Mutations in a nanobody designed against an Anoxybacillus inhibitor of the KinA sporulation pathway

The target is the Anoxybacillus protein annotated as inhibitor of KinA sporulation pathway (predicted exonuclease), or possibly one domain of it: MVQLTNAQFEMVQQYAALLDTIEEGFEYIEESFMNYERTQGDEILADIFEAFSRINQTNVQLSHLFAEEQEIVKHLQLFAGVLEEAFKLDGKLDDANFKQQVIQQQLSPAFQAWKLSIQQALKKYMEQ

The starting binder is a 112-residue nanobody (VHH): EVQLVESGGGLVQAGGSLRLSCVASGITIEFLSMAWYRQPPGNERDWVATIALKLRLYADSVKGRFTVSRDNAKNTLYLQMNSLEPEDTATYYCWDRINKIWGQGTLVTVSS

Backbone model:
Amino acid sequence: MVQLTNAQFEMVQQYAALLDTIEEGFEYIEESFMNYERTQGDEILADIFEAFSRINQTNVQLSHLFAEEQEIVKHLQLFAGVLEEAFKLDGKLDDANFKQQVIQQQLSPAFQAWKLSIQQALKKYMEQ
Amino acid sequence: EVQLVESGGGLVQAGGSLRLSCVASGITIEFLSMAWYRQPPGNERDWVATIALKLRLYADSVKGRFTVSRDNAKNTLYLQMNSLEPEDTATYYCWDRINKIWGQGTLVTVSS
Repeated sequence: MVQLTNAQFEMVQQYAALLDTIEEGFEYIEESFMNYERTQGDEILADIFEAFSRINQTNVQLSHLFAEEQEIVKHLQLFAGVLEEAFKLDGKLDDANFKQQVIQQQLSPAFQAWKLSIQQALKKYMEQ
Repeated sequence: EVQLVESGGGLVQAGGSLRLSCVASGITIEFLSMAWYRQPPGNERDWVATIALKLRLYADSVKGRFTVSRDNAKNTLYLQMNSLEPEDTATYYCWDRINKIWGQGTLVTVSS
């Protein structure tokens, strides 16, 4: 079991909390497809994509930290599947029906499944 | 220990603006998911806004009027409140999701 410094423990906690906030962001976006008064969906999506870049950078740091934890490294690497779903929207954000379909049926479910898997893999390192 | 200290509340006329601050100590807020809540007199605490990195989420009642932001160098969370209305009257709290810590709150009173 890897021994974490206080700073490393804080980083893992913050990483997990960021994933929860991204999930809340996807919930807002999905509700915005049905509620015209919710007009922030595109801005939130752009912010989520920036958060994905930070997650990707943090995943490299976590892979080094947990190099001996094969299950954790495996799930960190699986974030690439979430990015593949996100890339389907590259250059196509003006197509509202396609954007809605990809987000609702592919991107959001992929993120949620990955989030649950990595948070479960990190569970023993998030409890003190 | 982690502490959150809010400031910037006060009395303001309807249509006015205030900026609230929440200074964190004992934790670095850069990567942290943090939120603002408010508690109107005699009511429950209501969610106002959340920030994580650049991701910002707002309650429908404050959308377009309030802006959450963060200054990582000062380890400070901000809430810019514009176009204030009497129904915005409340004690405002910042919230740390990880440590489940509230600040002491800062009172905002919006008069008509």

The site is mostly helical, taking in parts of target segments E10 to G25 and I44 to R54, along with the loop from E37 to Q40. Numbering runs sequentially along each chain and follows no antibody scheme. All structures and outcomes come from computation, and none has been confirmed by experiment. The starting design has no reliably modelled position on the target.

1. The prediction is that T28N in CDR1 and R97Y in CDR3 together weaken binding relative to the starting design. The mutations enlarge a small polar side chain and exchange a positive charge for an aromatic ring. Neither design docks convincingly, so contacts cannot explain the difference, and both mutations are dropped.

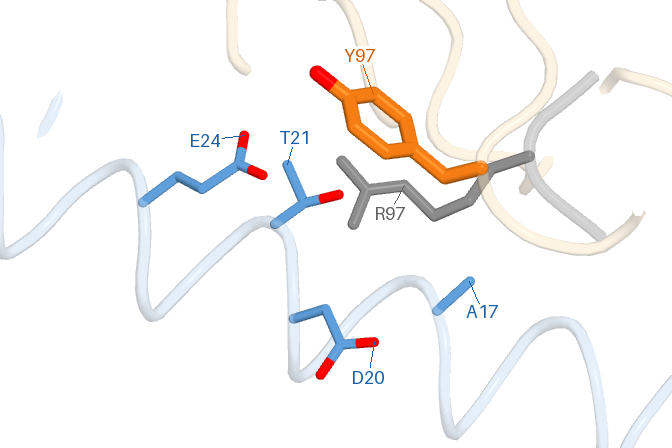
Binder mutation R97Y near target A17, D20, T21 and E24, with the old side chain gray, the new one orange and target residues blue. Here and below, any dashes link polar atoms that lie close in one sampled model; the description keeps to bonds found in a majority of the models.

2. With T50G in CDR2, the design underperforms the starting sequence in predicted binding. Glycine removes the side chain and makes the backbone more flexible. The binder's placement is uncertain before and after, so the loss cannot be traced to a contact. T50 stays.

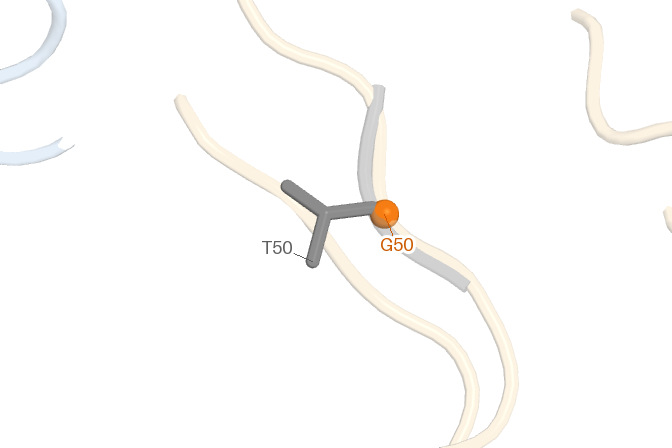
T50G, with the old binder laid onto the new pose and no target residue close enough to be drawn.

3. Computed binding after S33V in CDR1 and Y58Q in CDR2 is better than that of the starting design. A defined pose appears, in which binder V33 rests against target A17 and binder Q58 grazes target Q40. Valine offers a compact nonpolar partner for the alanine methyl group, although this comparison cannot divide the credit between the mutations. Both are carried forward.

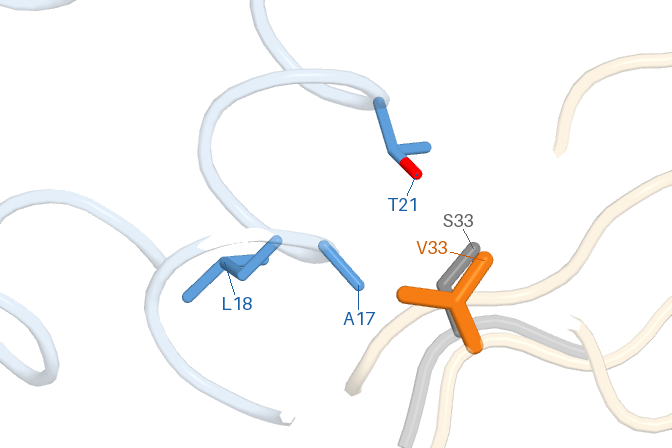
S33V beside target A17, L18 and T21.

4. The L55H variant is predicted to engage the target far less strongly than the best design so far. Binder L55, in CDR2, sits among target T21, I22, I44, D47 and I48, and with histidine the binder has no dependable placement. A flat, polar ring is probably a poor substitute for leucine in this isoleucine-rich patch. L55 is retained.

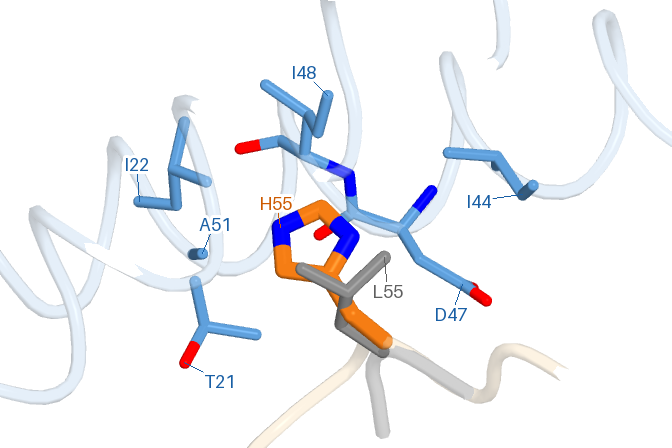
L55H laid onto the earlier design's pose, with target T21, I22, I44, D47, I48 and A51.

5. Following V33I in CDR1 and R56H in CDR2, the binder is expected to bind much less tightly. Beforehand, binder V33 touches target A17 and binder R56 forms a salt bridge with target E43; afterwards the pose is unresolved. The extra carbon of isoleucine may crowd the helix, and the shorter, mostly neutral histidine is unlikely to sustain the salt bridge. Either could be responsible, and neither is kept.

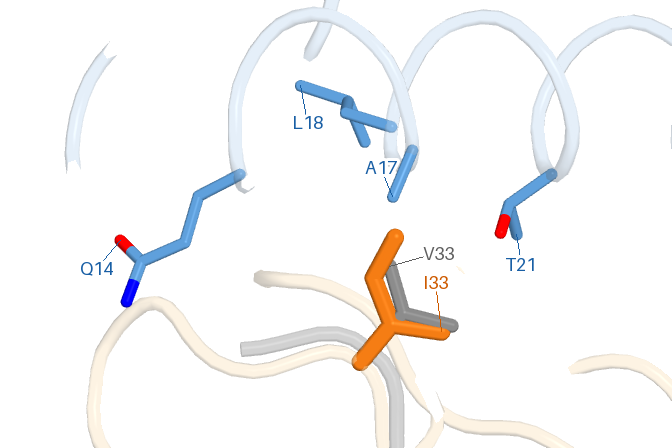
V33I beside target Q14, A17, L18 and T21.

6. When L32N is introduced into CDR1 of the best design so far, predicted binding improves. The leucine lies against target Q14, whereas the asparagine only brushes it, and binder I98 gains a contact with target A17. A polar amide may suit the neighboring glutamine better, or the change may let CDR3 settle closer to the helix. N32 is carried forward.

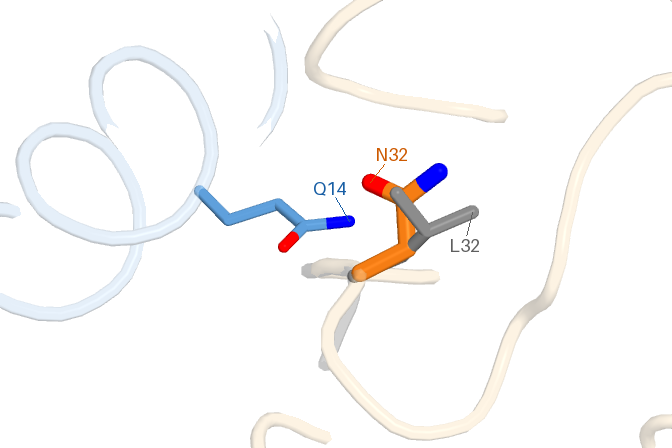
L32N beside target Q14.

7. The model suggests that I98L, in CDR3, weakens binding. Isoleucine contacts target Q13, Q14 and A17, but leucine keeps only Q13, and binder L55 also loses its contact with target I44. Because the two side chains are isomers, the result points to shape: branching next to the backbone seems to fit this position better. The mutation is discarded.

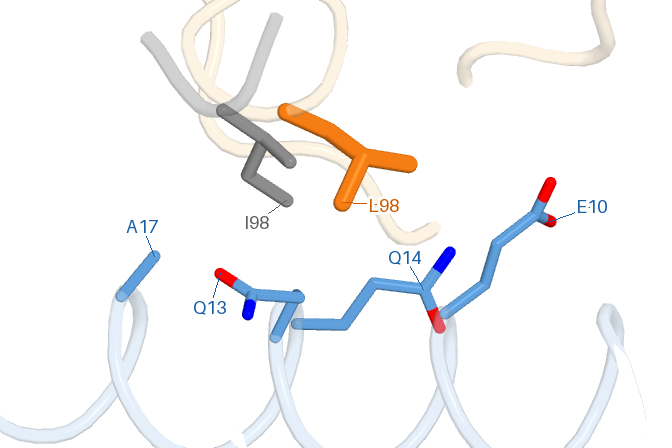
I98L beside target E10, Q13, Q14 and A17.

8. With L57F in CDR2, the design falls far below the best design so far in computed binding. Binder L57 lies across target E24, G25 and I44, where the absence of a side chain on G25 allows a close approach to the helix. The variant cannot be placed with confidence, perhaps because the larger, rigid ring does not fit that surface. L57 stays.

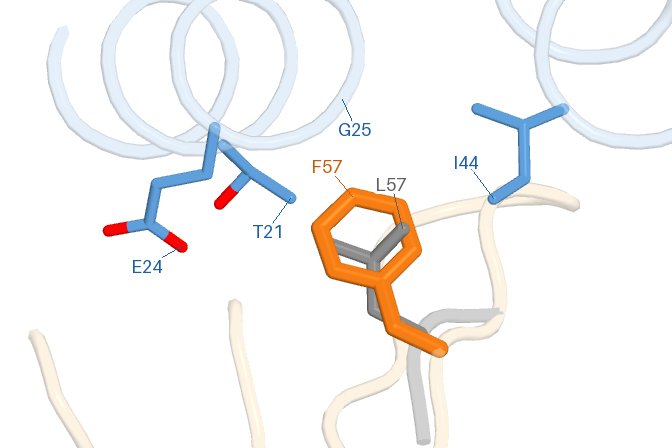
L57F beside target T21, E24, G25 and I44.

9. Modelled binding after A52G, in CDR2, is far worse than that of the best design so far. The alanine methyl group rests on target T21, and with glycine the complex becomes uncertain. Removing that group may both leave a gap and loosen the loop that presents binder L53 and L55. A52 is retained.

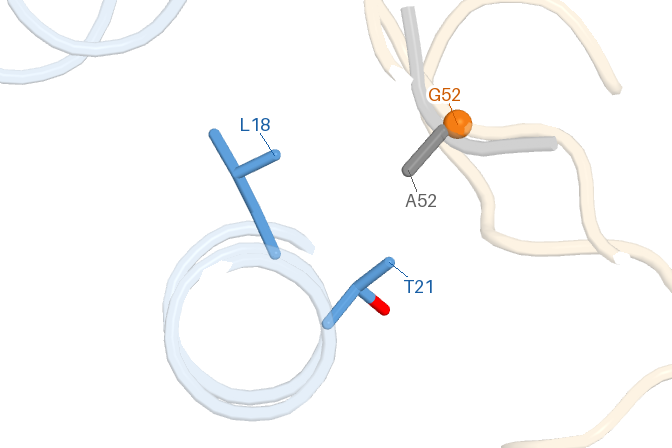
A52G laid onto the earlier design's pose, with target L18 and T21.

10. The R97P variant is computed to engage the target less strongly than the best design so far. Binder R97, in CDR3, forms a salt bridge with target E24, while proline makes no consistent contact. The lost charge pair is a likely cause, although proline also restricts the backbone. R97 stays.

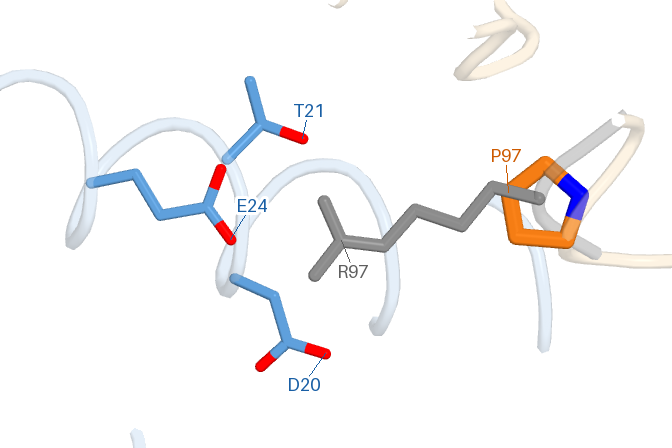
R97P near target D20, T21 and E24.

11. Following L57P in CDR2, the binder is predicted to bind far less tightly. The leucine contacts with target E24, G25 and I44 give way to an ill-defined pose. Proline has less reach and lacks a backbone hydrogen-bond donor. Together with L57F, this suggests that the position needs the particular shape of leucine as well as its nonpolar character. The mutation is dropped.

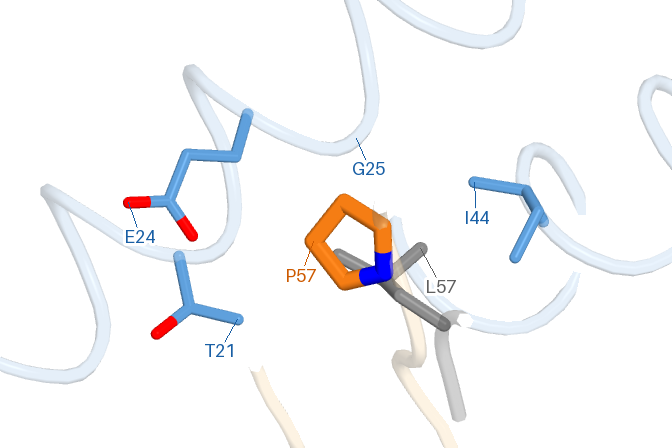
L57P beside target T21, E24, G25 and I44.

12. When T50L is introduced into CDR2, computed binding is greatly weakened. The threonine makes only a glancing contact with target T21, yet the leucine variant has no reliable docking position. So light a contact does not explain the size of the loss; there may be too little room for a longer side chain. T50 is retained.

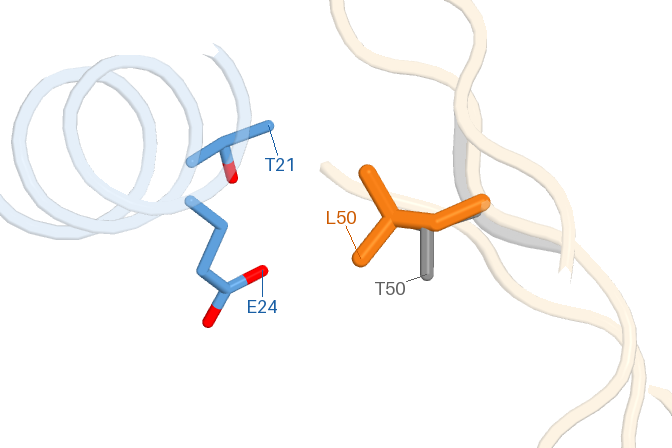
T50L near target T21 and E24.

13. The prediction is that Q58Y, which restores the starting residue in CDR2, weakens binding. Glutamine and tyrosine both just skim target Q40, so the contacts do not account for the difference. The reversal does show that Q58 is preferred in the present background, which suggests that it contributed to the gain in design 3. Q58 stays.

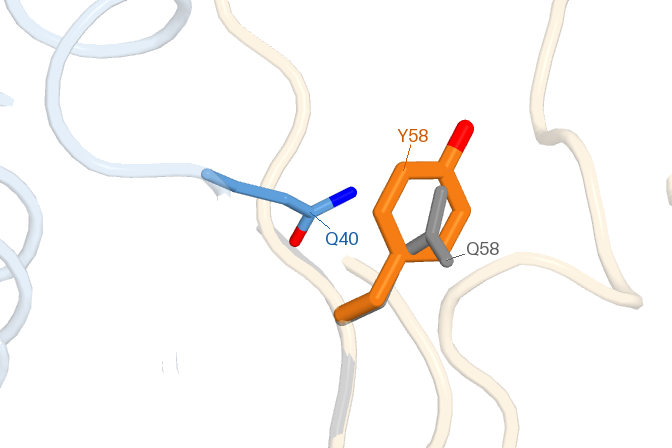
Q58Y beside target Q40.

14. With L53V and L55A in CDR2, the design falls well short of the best design so far in predicted binding. Binder L53 contacts target L18, A51 and R54, while binder L55 occupies the adjacent patch around I22, I44 and I48. With both shortened, no convincing pose remains. Lost nonpolar packing is the probable reason, but the share of each mutation is unknown. Both leucines are kept.

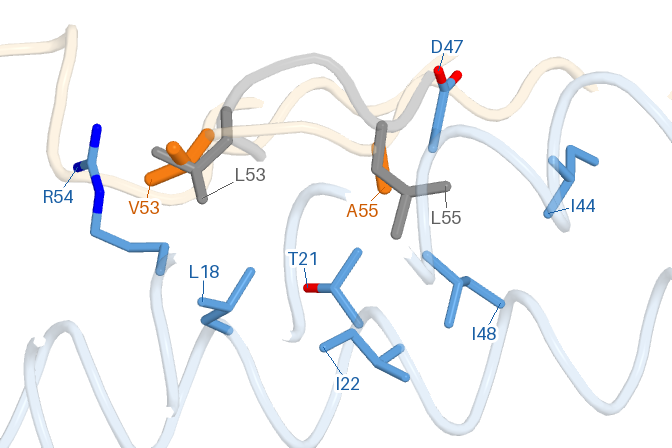
L53V and L55A laid onto the earlier design's pose, with target L18, T21, I22, I44, D47, I48 and R54.

15. Expected binding after A52H and L55H, both in CDR2, is much worse than that of the best design so far. Polar rings replace the methyl group against target T21 and the leucine among the target isoleucines, and the placement becomes unreliable. L55H alone causes a large predicted loss in design 4, so little can be concluded about A52H. Neither is adopted.

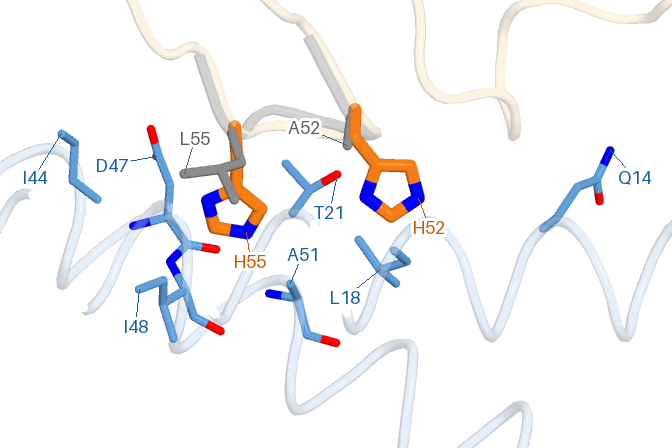
A52H and L55H laid onto the earlier design's pose, with target Q14, L18, T21, I44, D47, I48 and A51.

16. The variant with L55M in CDR2 and R97N in CDR3 is modelled as engaging the target far less strongly than the best design so far. Methionine is nonpolar but unbranched and may fill the patch around target I44 and I48 less well, while asparagine cannot form a salt bridge with target E24. The pose is again uncertain, and the two effects cannot be separated. Both mutations are dropped.

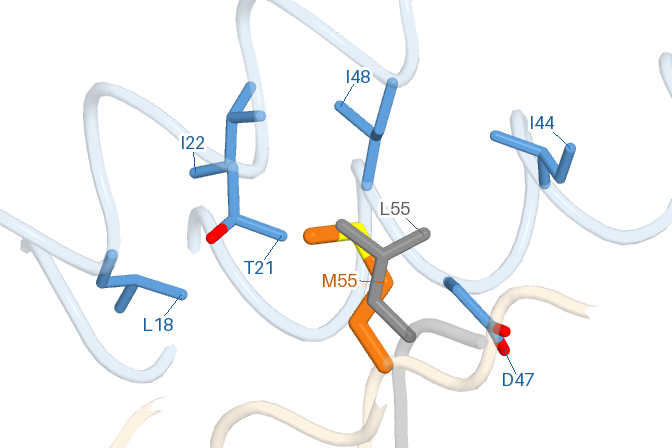
L55M beside target L18, T21, I22, I44, D47 and I48.

17. Following I98T in CDR3, the binder is predicted to bind much more tightly. Threonine keeps the contacts with target Q13 and Q14 and gives up the one with A17, while binder V33 gains a contact with target T21. Unlike the leucine of design 7, threonine preserves the branch next to the backbone. Its smaller, more polar side chain may suit the glutamines and let the binder seat more closely. T98 is carried forward.

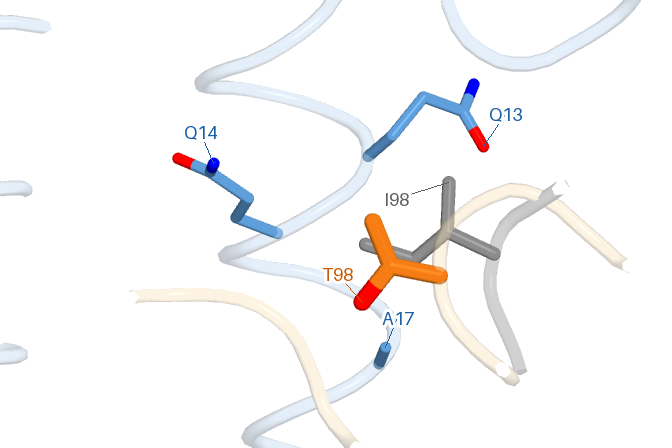
I98T beside target Q13, Q14 and A17.

18. When T50G is introduced into CDR2 of the best design so far, predicted binding is sharply weakened. The faint contact with target T21 disappears, which alone seems too little to explain the result. Since glycine also fares worse in design 2, as does leucine in design 12, threonine may have the size and shape needed to support CDR2. T50 stays.

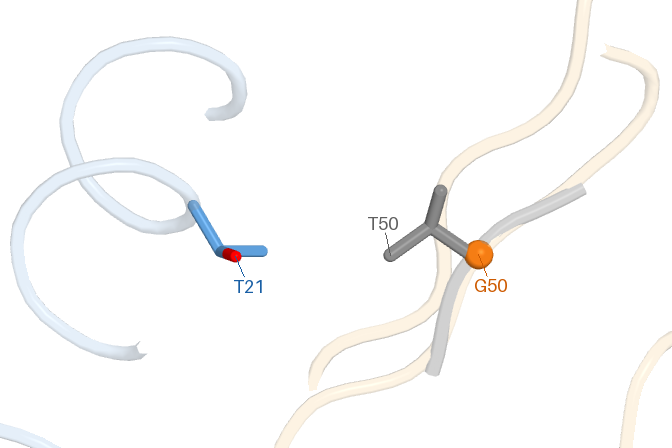
T50G near target T21.

The best design overall is design 17, which carries L32N, S33V, Y58Q and I98T. It has a confidently modelled interface and far better predicted binding than the start. Its sequence is: EVQLVESGGGLVQAGGSLRLSCVASGITIEFNVMAWYRQPPGNERDWVATIALKLRLQADSVKGRFTVSRDNAKNTLYLQMNSLEPEDTATYYCWDRTNKIWGQGTLVTVSS

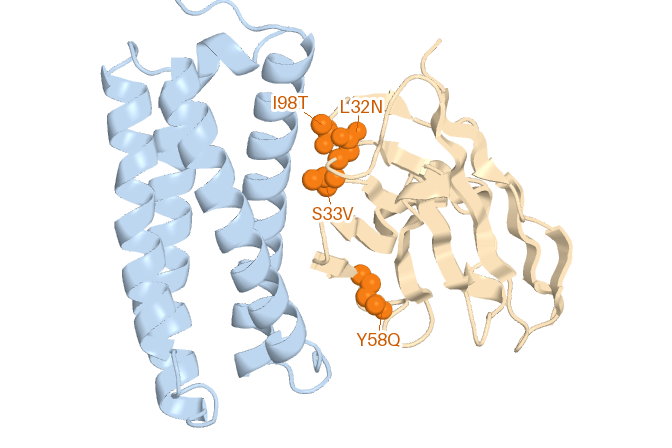
The final complex, with the target pale blue, the binder pale orange and side chains that differ from the start as orange spheres.

The predictions favor a nonpolar core supplied mainly by binder CDR2. L55 fills the patch around target T21, I22, I44 and I48, flanked by L53 against target L18 and A51 and by L57 across target E24, G25 and I44. Small side chains suit the helix face at target A17 and T21, which is met by binder V33 and, at T21, by A52. Binder T50 is preferred despite making little contact.

Around this core, the predictions favor polar and charged partners. Binder N32 hydrogen bonds to target Q14, T98 lies against target Q13 and Q14, and glutamine is preferred to tyrosine at binder position 58. Binder R97 pairs with target E24. The final model also shows salt bridges from binder K54 to target E50 and from framework D60 to target R38, a hydrogen bond from framework K63 to the backbone of target E37, and binder F31 against target Q14 and R54, although F31, K54, D60 and K63 are never varied.

On the binder, the predictions argue against histidine at 55, phenylalanine or proline at 57, glycine at 50 or 52, leucine at 50 or 98, and proline at 97. Every design that alters a CDR2 leucine at 53, 55 or 57, alone or with another mutation, shows a large predicted loss, while the gains come from mutations around that core.